Reading a Designed Minibinder Against the RelE/StbE Toxin

The target is the mRNA interferase RelE/StbE from Bacillaceae, a member of a toxin family that cuts messenger RNA; the sequence shown may be one domain of it.

Target sequence: MKDIQKEIEKLNEYLLRFHTQVFFSRNSLQDFKSYSKGQRKQILALIVKQAMKGAMLKPKGNGNQLHPPLHQFAKIKPKSMSLRVIYRLVEKDEIVEMQIIAIGPRDRNEVYEMAKSRIHLFFEEIQQRGT

The binder is a 71-residue helical minibinder, and it is the first template.

Starting binder sequence: DLEEDRKEFNSPEMKERVRRATGGDAEYYRMMYKIFLDAAESLKKEGGEDNEEDVRLFLFLAERFLDFLKQ

Computed backbone of the complex, before any changes:
Amino acid sequence: MKDIQKEIEKLNEYLLRFHTQVFFSRNSLQDFKSYSKGQRKQILALIVKQAMKGAMLKPKGNGNQLHPPLHQFAKIKPKSMSLRVIYRLVEKDEIVEMQIIAIGPRDRNEVYEMAKSRIHLFFEEIQQRGT
Amino acid sequence: DLEEDRKEFNSPEMKERVRRATGGDAEYYRMMYKIFLDAAESLKKEGGEDNEEDVRLFLFLAERFLDFLKQ
């Protein structure tokens, strides 16, 4: 439990050099915690890879942009793995923040339905952070 | 997909960005290497031929940071 929080803090230390931060909503943090230790390492690697790409490319928004009502979000879609990460990319004060709303299985609609059900709470959390 | 990622992560632009971000810090390269290697090993341990492309991608990315350590 505390190890997961420290892993995220350490990840953000590494990503800061790329002018990038990752934010887990309350719901997506629970998703992350529900995975095995090995699967959490896979998820972190996907996030790092995406952060390196996002910080290098001029923002065209979210590379794998989703359909309404999730049009402000994109997905990390590994070729063969059965995981999806749904996130929103936001630039603030020279920092790019990857705001994760859901982590779920590849199954056609499951992760999208998770994200859709969380939209209102997600944006409330963002607003409470003062962003 | 994998070929696009390999081209992108081998590009001069990506290499320069990594050098600027890390300042040549060997500990930083070792930590990035570990992130991608651990992910590759975990995914390989799950098995299945369906995962092999992503395993190879993670190993490729780990090797990019190993290459920085050798310079």

All structures and binding outcomes here are computed, not measured, so they are plausible predictions and nothing firmer.

How does the starting design sit? Its four helices cover a target surface made mostly of helices, with a loop at one edge. Helix 3 runs through the middle: the binder's Phe36 packs against the target's Ala45, Val48, Lys49 and Met52, while binder Ile35 and Tyr28 reach target Tyr14. Helix 4 adds Phe58 over target Ala45, Leu46 and Met81, and its Asp50 and Asp54 hydrogen-bond to the loop at target Ser80. Binder acids also pair with target lysines: Asp5 with Lys49 and Lys53, Asp38 with Lys41. In each mutant below, substitutions are made on the template, which changes only when a mutant ranks better.

What happens with F36I/E46F, which changes the central Phe36 and also Glu46, a helix 3 residue hydrogen-bonded to target Gln42? The mutant ranks far worse than the template, which stays. The model no longer settles on a clear placement, so there are no new contacts to read. Isoleucine is smaller than phenylalanine and has no ring, which may leave the center underfilled, but the two substitutions cannot be separated.

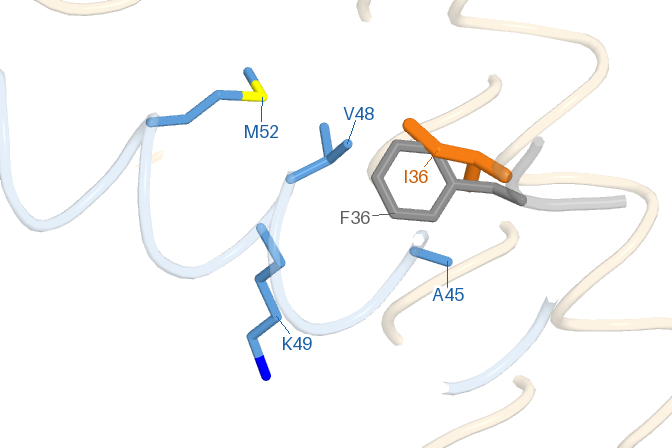
F36I in close-up, with the old side chain gray, the new one orange and the target's Ala45, Val48, Lys49 and Met52 blue. Here and below, any dashes link polar atoms that lie close in one sampled model; the description keeps to bonds found in a majority of the models.

What does M14W/N51Y do, given that Met14 on helix 2 packs on target Met52 and Asn51 on helix 4 only grazes target Ser80 and Met81? It ranks about the same, and the template is kept. Trp14 shifts to target Met56, while Tyr51 still makes only slight contact with Ser80. Binder Glu8 trades its packing on target Lys53 for a salt bridge with Lys60. Gains and losses seem to offset each other.

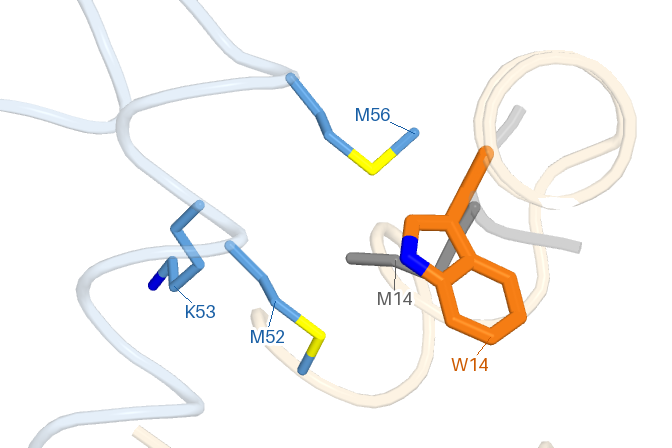
M14W in close-up, with the target's Met52, Lys53 and Met56.

Does M31H/L61I help or hurt, when Met31 on helix 3 packs on target Tyr14 and Leu61 on helix 4 packs on target Lys49? This mutant ranks better and becomes the template. Both new side chains keep their partners: His31 still lies on Tyr14, and Ile61 on Lys49. Histidine's aromatic, polar ring may suit a tyrosine neighbor better than methionine does, though the contacts do not show which substitution matters.

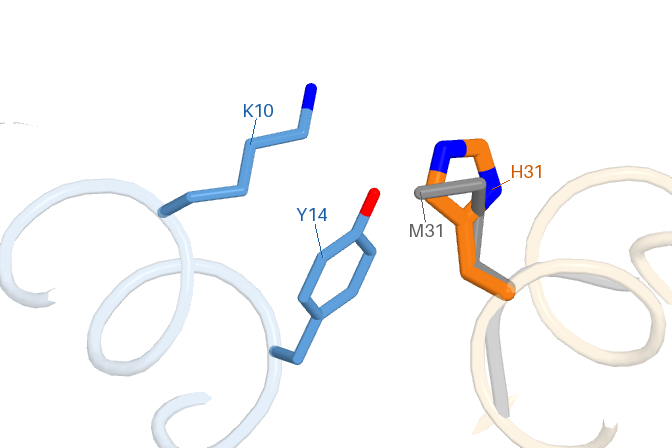
M31H in close-up, with the target's Lys10 and Tyr14.

If Phe36 becomes a long, flexible methionine and Glu46 a lysine, as in F36M/E46K, how does the mutant fare? Far worse than the template, which carries on unchanged. Met36 holds target Ala45 and Val48 but loses Lys49 and Met52, and Lys46 gives up the hydrogen bond to Gln42, only brushing target Gln39. The narrower reach of residue 36 is a likely contributor, but Glu46 changes too.

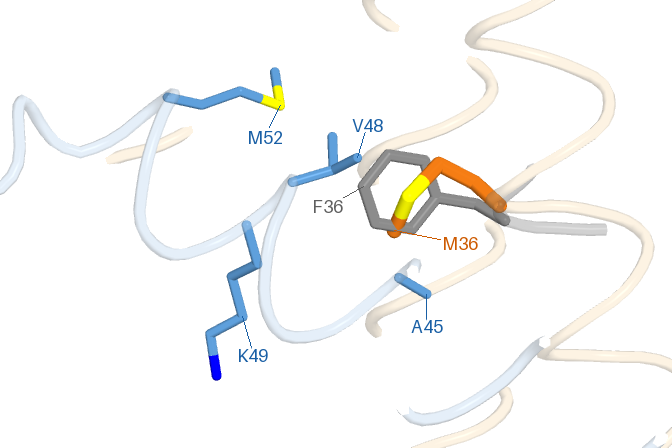
F36M in close-up, with the target's Ala45, Val48, Lys49 and Met52.

Can helix 3 take a bigger side chain at Ala39, which lies lightly against target Lys41, Gln42 and Ala45, together with a charge reversal at Glu46? The mutant A39L/E46R ranks far worse, so the template stands. Neither new residue has a clear position against the target in the model. Leucine's extra bulk may not fit where alanine lies so close, but the arginine arrives with it and the cause stays open.

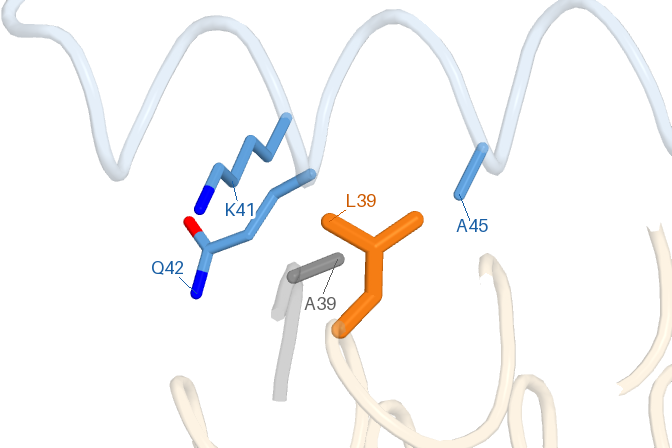
A39L in close-up, with the target's Lys41, Gln42 and Ala45.

What follows from Y28F/F65V, which removes the hydroxyl of Tyr28 on helix 3 and trims Phe65 near the end of helix 4? The mutant ranks better, and it is the new template. Tyr28's side chain had hydrogen-bonded to the backbone of target Tyr14 and packed on Tyr14, Arg17 and Phe18; Phe28 keeps the packing on Tyr14 and Arg17. Val65 only skims Met52, on which Phe65 had packed. Binder Asp25 also loses its salt bridge with Arg17. The hydroxyl therefore looks dispensable, but the contacts alone do not explain the gain.

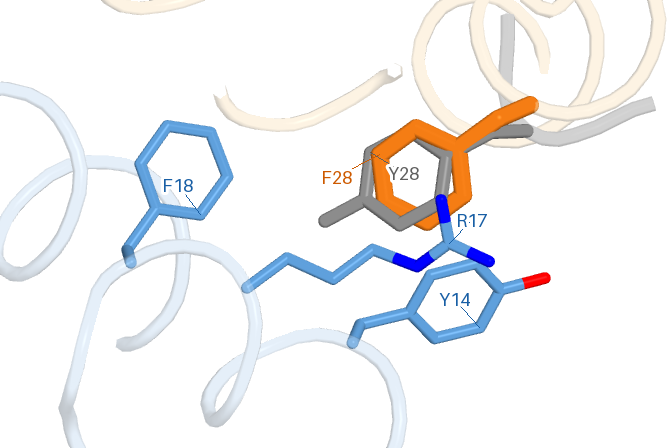
Y28F in close-up, with the target's Tyr14, Arg17 and Phe18.

Would a longer acid at Asp5, on helix 1, change matters in D5E/E52Q? It ranks about the same, leaving the template in place. Glu5 preserves the salt bridges with target Lys49 and Lys53 and adds packing on Lys53. Residue 52, on helix 4, touches target Ser80 only slightly before and after. The likely lesson is that the negative charge at position 5 matters more than its exact length.

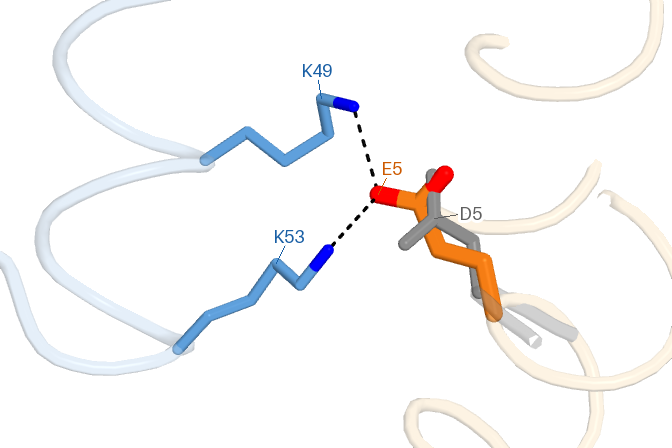
D5E in close-up, with the target's Lys49 and Lys53.

What if Phe36 shrinks to alanine while its helix 3 neighbor Leu43 grows to phenylalanine, as in F36A/L43F? The result ranks far worse, and the template remains. Ala36 has no lasting contact with the target, while Phe43 keeps Gln42 and Met81 and adds Ser80. Meanwhile binder Asp50 and Asp54 lose hydrogen bonds to the Ser80 loop. The extra packing at 43 evidently does not make up for the rest; the emptied center is a probable reason.

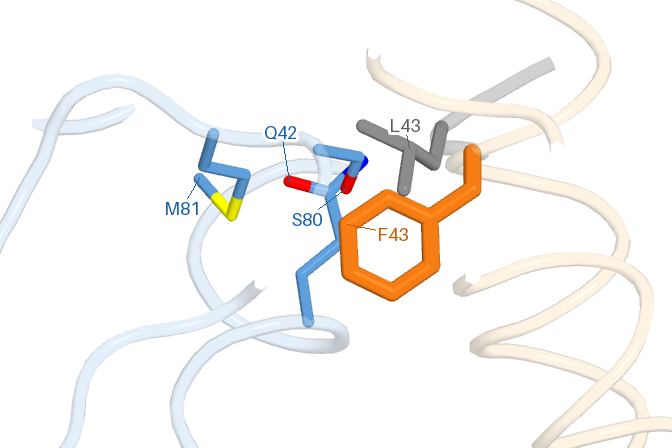
L43F in close-up, with the target's Gln42, Ser80 and Met81.

How does tryptophan at position 14 do on this newer template, paired with the loss of an acid at the start of the chain, in D1S/M14W? This mutant ranks worse, and the template is retained. Trp14 stays on target Met52, but Ser1 drops the slight contact Asp1 had with Lys79. Elsewhere, His31 loses its hydrogen bond to Tyr14 and Ile35 its packing there. Those losses fit the lower rank, yet neither substitution can be singled out.

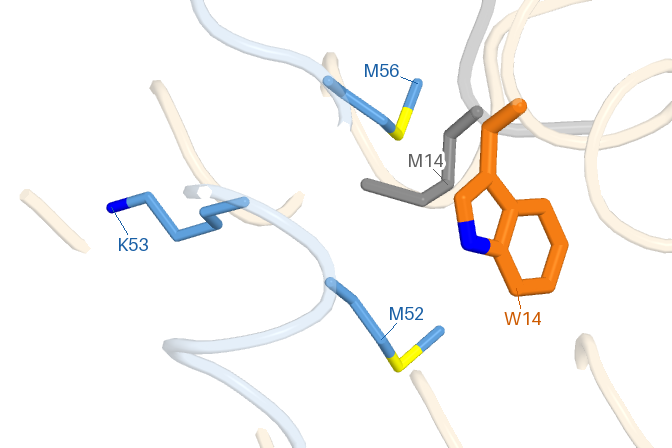
M14W in close-up, with the target's Met52, Lys53 and Met56.

Does position 28 need a ring at all, if F28L is joined by E8I on helix 1? The E8I/F28L mutant ranks about the same, and the template does not change. Leu28 keeps target Arg17 but lets go of Tyr14; Ile8 still packs on Lys53 and adds Met56. The greasy contact gained at 8 may balance the one lost at 28, so this does not prove the ring is unnecessary.

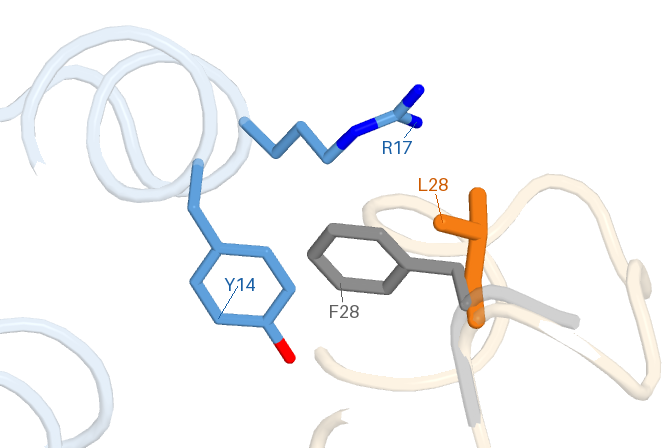
F28L in close-up, with the target's Tyr14 and Arg17.

What becomes of I35Y/A39Q, two enlargements on helix 3, where Ile35 packs on target Tyr14 and Ala45 and Ala39 touches the surface lightly? It ranks far worse, so the template holds. The model gives neither new side chain a dependable place on the target. Both are larger and more polar than what they replace, and crowding is a reasonable guess, shared between the two.

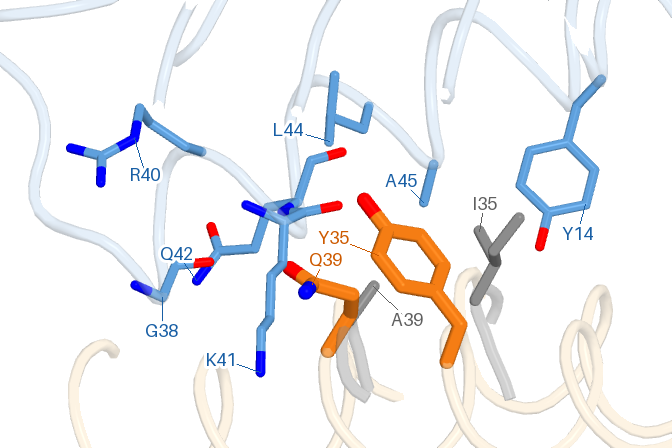
I35Y and A39Q in close-up, with the mutant laid onto the earlier design's placement and the target's Tyr14, Gly38, Arg40, Lys41, Gln42, Leu44 and Ala45.

Can Phe58, the helix 4 ring on target Ala45, Leu46 and Met81, be swapped for a lysine if Glu8 turns greasy at the same time? E8L/F58K ranks worse, and the template is unaltered. Lys58 finds no lasting partner, and nearby Leu43 lets go of Met81. Leu8 packs on Lys53 and Met56. A charged chain is a poor replacement for a ring on a mostly greasy patch, which probably outweighs the gain at 8.

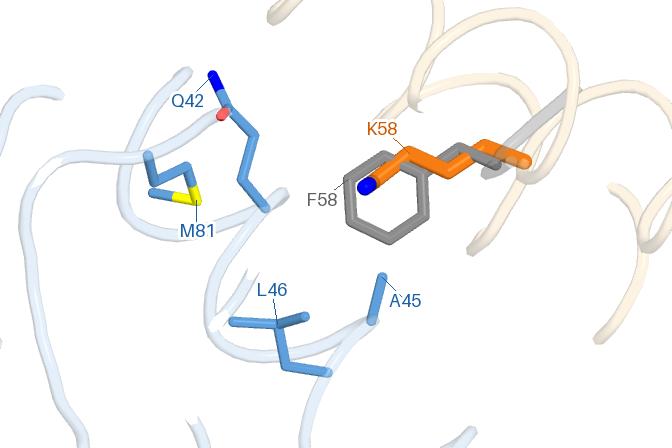
F58K in close-up, with the target's Gln42, Ala45, Leu46 and Met81.

What does E8D/D50N show, with a shorter acid on helix 1 and a neutral amide on helix 4? It ranks about the same, and the template persists. Asp8 packs on target Lys53 and Met56 and forms a salt bridge with Lys53. Asn50 keeps the hydrogen bond to Ser80, which comes from the binder's backbone, so losing the side chain's charge plausibly costs little there.

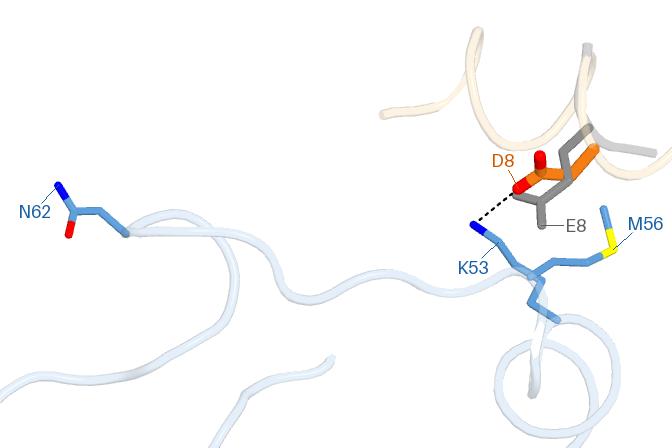
E8D in close-up, with the target's Lys53, Met56 and Asn62.

Is the design sensitive to D38E/E53T, which lengthens an acid on helix 3 and removes one on helix 4? The mutant ranks about the same, and the template goes forward as before. Glu38 maintains the salt bridge with target Lys41, as expected when charge is conserved. Thr53 packs on Lys79, which Glu53 had merely grazed, and binder Asp5 gains a salt bridge to that lysine.

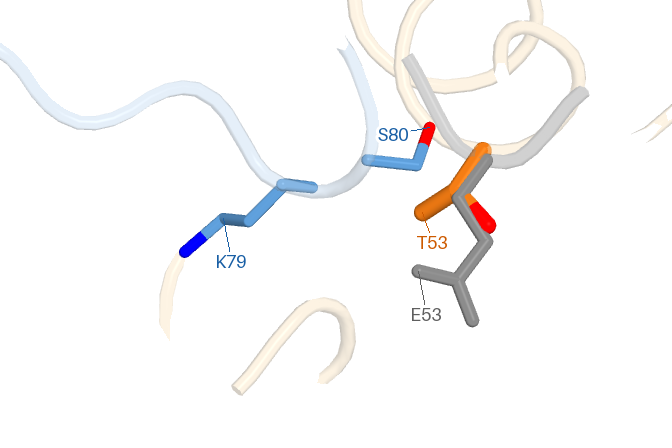
E53T in close-up, with the target's Lys79 and Ser80.

If Phe58 keeps its ring but gains a hydroxyl, while Met14 becomes a lysine, what is the outcome for M14K/F58Y? It ranks far worse, and the template survives. Tyr58 retains Ala45 but loses Leu46 and Met81; Lys14 leaves Met52 for Met56 and Leu57. The added polarity and charge sit among greasy neighbors, a plausible cost at both positions, not divisible between them.

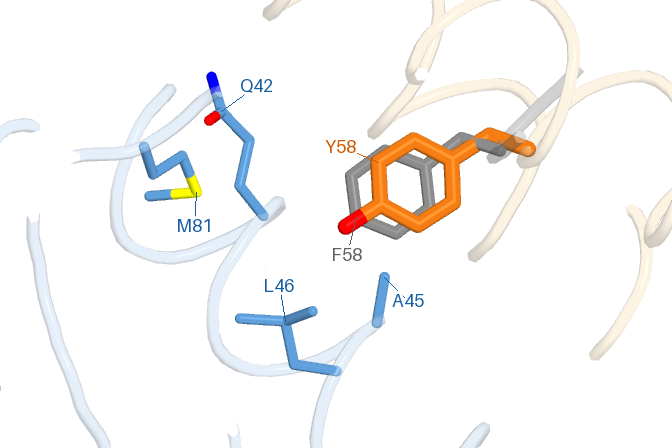
F58Y in close-up, with the target's Gln42, Ala45, Leu46 and Met81.

What about two greasy-for-greasy exchanges, M14F/F28M? They rank far worse together, and the template stays. Yet Phe14 still packs on target Met52, and Met28 on Tyr14 and Arg17. The one listed loss is a backbone hydrogen bond from binder Asp54 to Ser80. These contacts do not explain so large a drop.

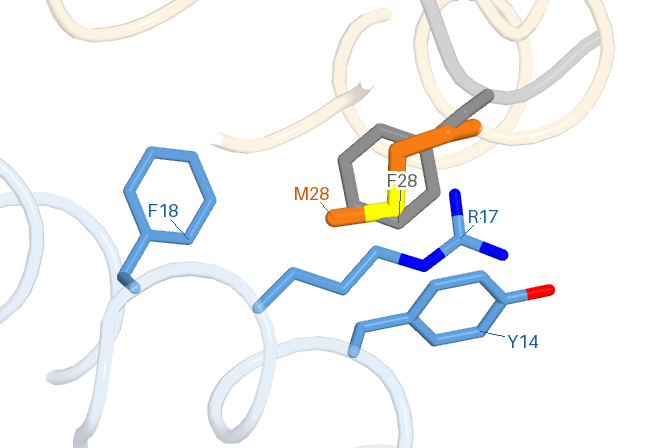
F28M in close-up, with the target's Tyr14, Arg17 and Phe18.

Do Glu46 and Glu53 need to be acids, judging by E46H/E53K? The mutant ranks about the same, leaving the template as it is. His46 has no lasting contact, so the hydrogen bond to Gln42 is gone; Lys53 packs on Lys79 and Ser80 and makes a backbone hydrogen bond to Ser80. The Glu46 bond thus appears expendable here, perhaps because contacts elsewhere compensate.

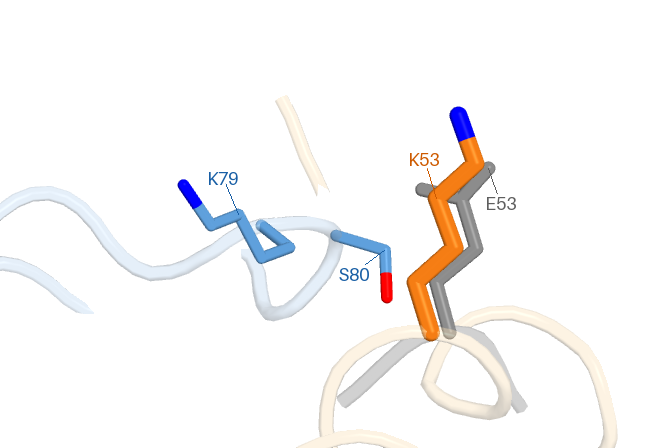
E53K in close-up, with the target's Lys79 and Ser80.

And L43V/E46R, which trims Leu43 and puts arginine at 46? It ranks worse, and the template is not replaced. Val43 holds Gln42 but no longer reaches Met81, consistent with its smaller size. Arg46 keeps the Gln42 hydrogen bond and packs on Gln39, yet binder Asp38 loses its salt bridge with Lys41 and Ser42 its hydrogen bonds to Gly38 and Gln42. Either substitution could be responsible.

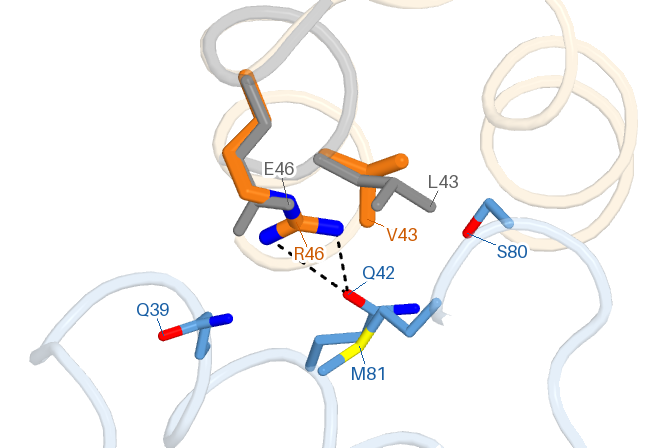
E46R and L43V in close-up, with the target's Gln39, Gln42, Ser80 and Met81.

Which design is best overall? It is the current template, the starting design with M31H/L61I and Y28F/F65V, and it is predicted to rank better than the start.

Final binder sequence: DLEEDRKEFNSPEMKERVRRATGGDAEFYRHMYKIFLDAAESLKKEGGEDNEEDVRLFLFIAERVLDFLKQ

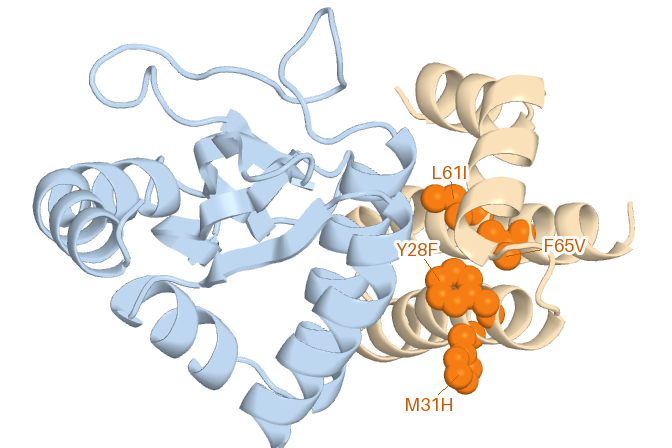
The whole final complex, with the target pale blue, the binder pale orange and the side chains that differ from the start as orange spheres.

What, then, does this target want from a binder? The predictions favor a large aromatic at position 36, over target Ala45, Val48, Lys49 and Met52: isoleucine, methionine and alanine all come with far worse ranks, though always beside a second substitution. They also favor phenylalanine at 58, where lysine and tyrosine both accompany losses. Near target Tyr14, histidine at 31 and phenylalanine at 28 belong to better-ranking mutants; leucine at 28 is tolerated in one pairing, while methionine appears in a poor one. Small Ala39 and greasy Ile35 are best left alone, since the larger replacements tried there come with far worse ranks.

Around this core, acids at 5 and 38 suit the target's lysines, and either acid length serves. Position 8 is flexible, accepting aspartate or isoleucine. Position 53 accepts threonine or lysine, and asparagine at 50 still allows the backbone bond to Ser80. Leucine at 43 spans Gln42 and Met81, and valine reaches less. At 14, methionine is the safest choice: tryptophan gives mixed results, and lysine and phenylalanine occur only in far worse mutants. Position 46 is unsettled, because histidine is tolerated while phenylalanine, lysine and arginine appear only in lower-ranking pairs. Above all, the predictions advise against shrinking the central ring, putting charge on the greasy patch under Phe58, or crowding the middle of helix 3.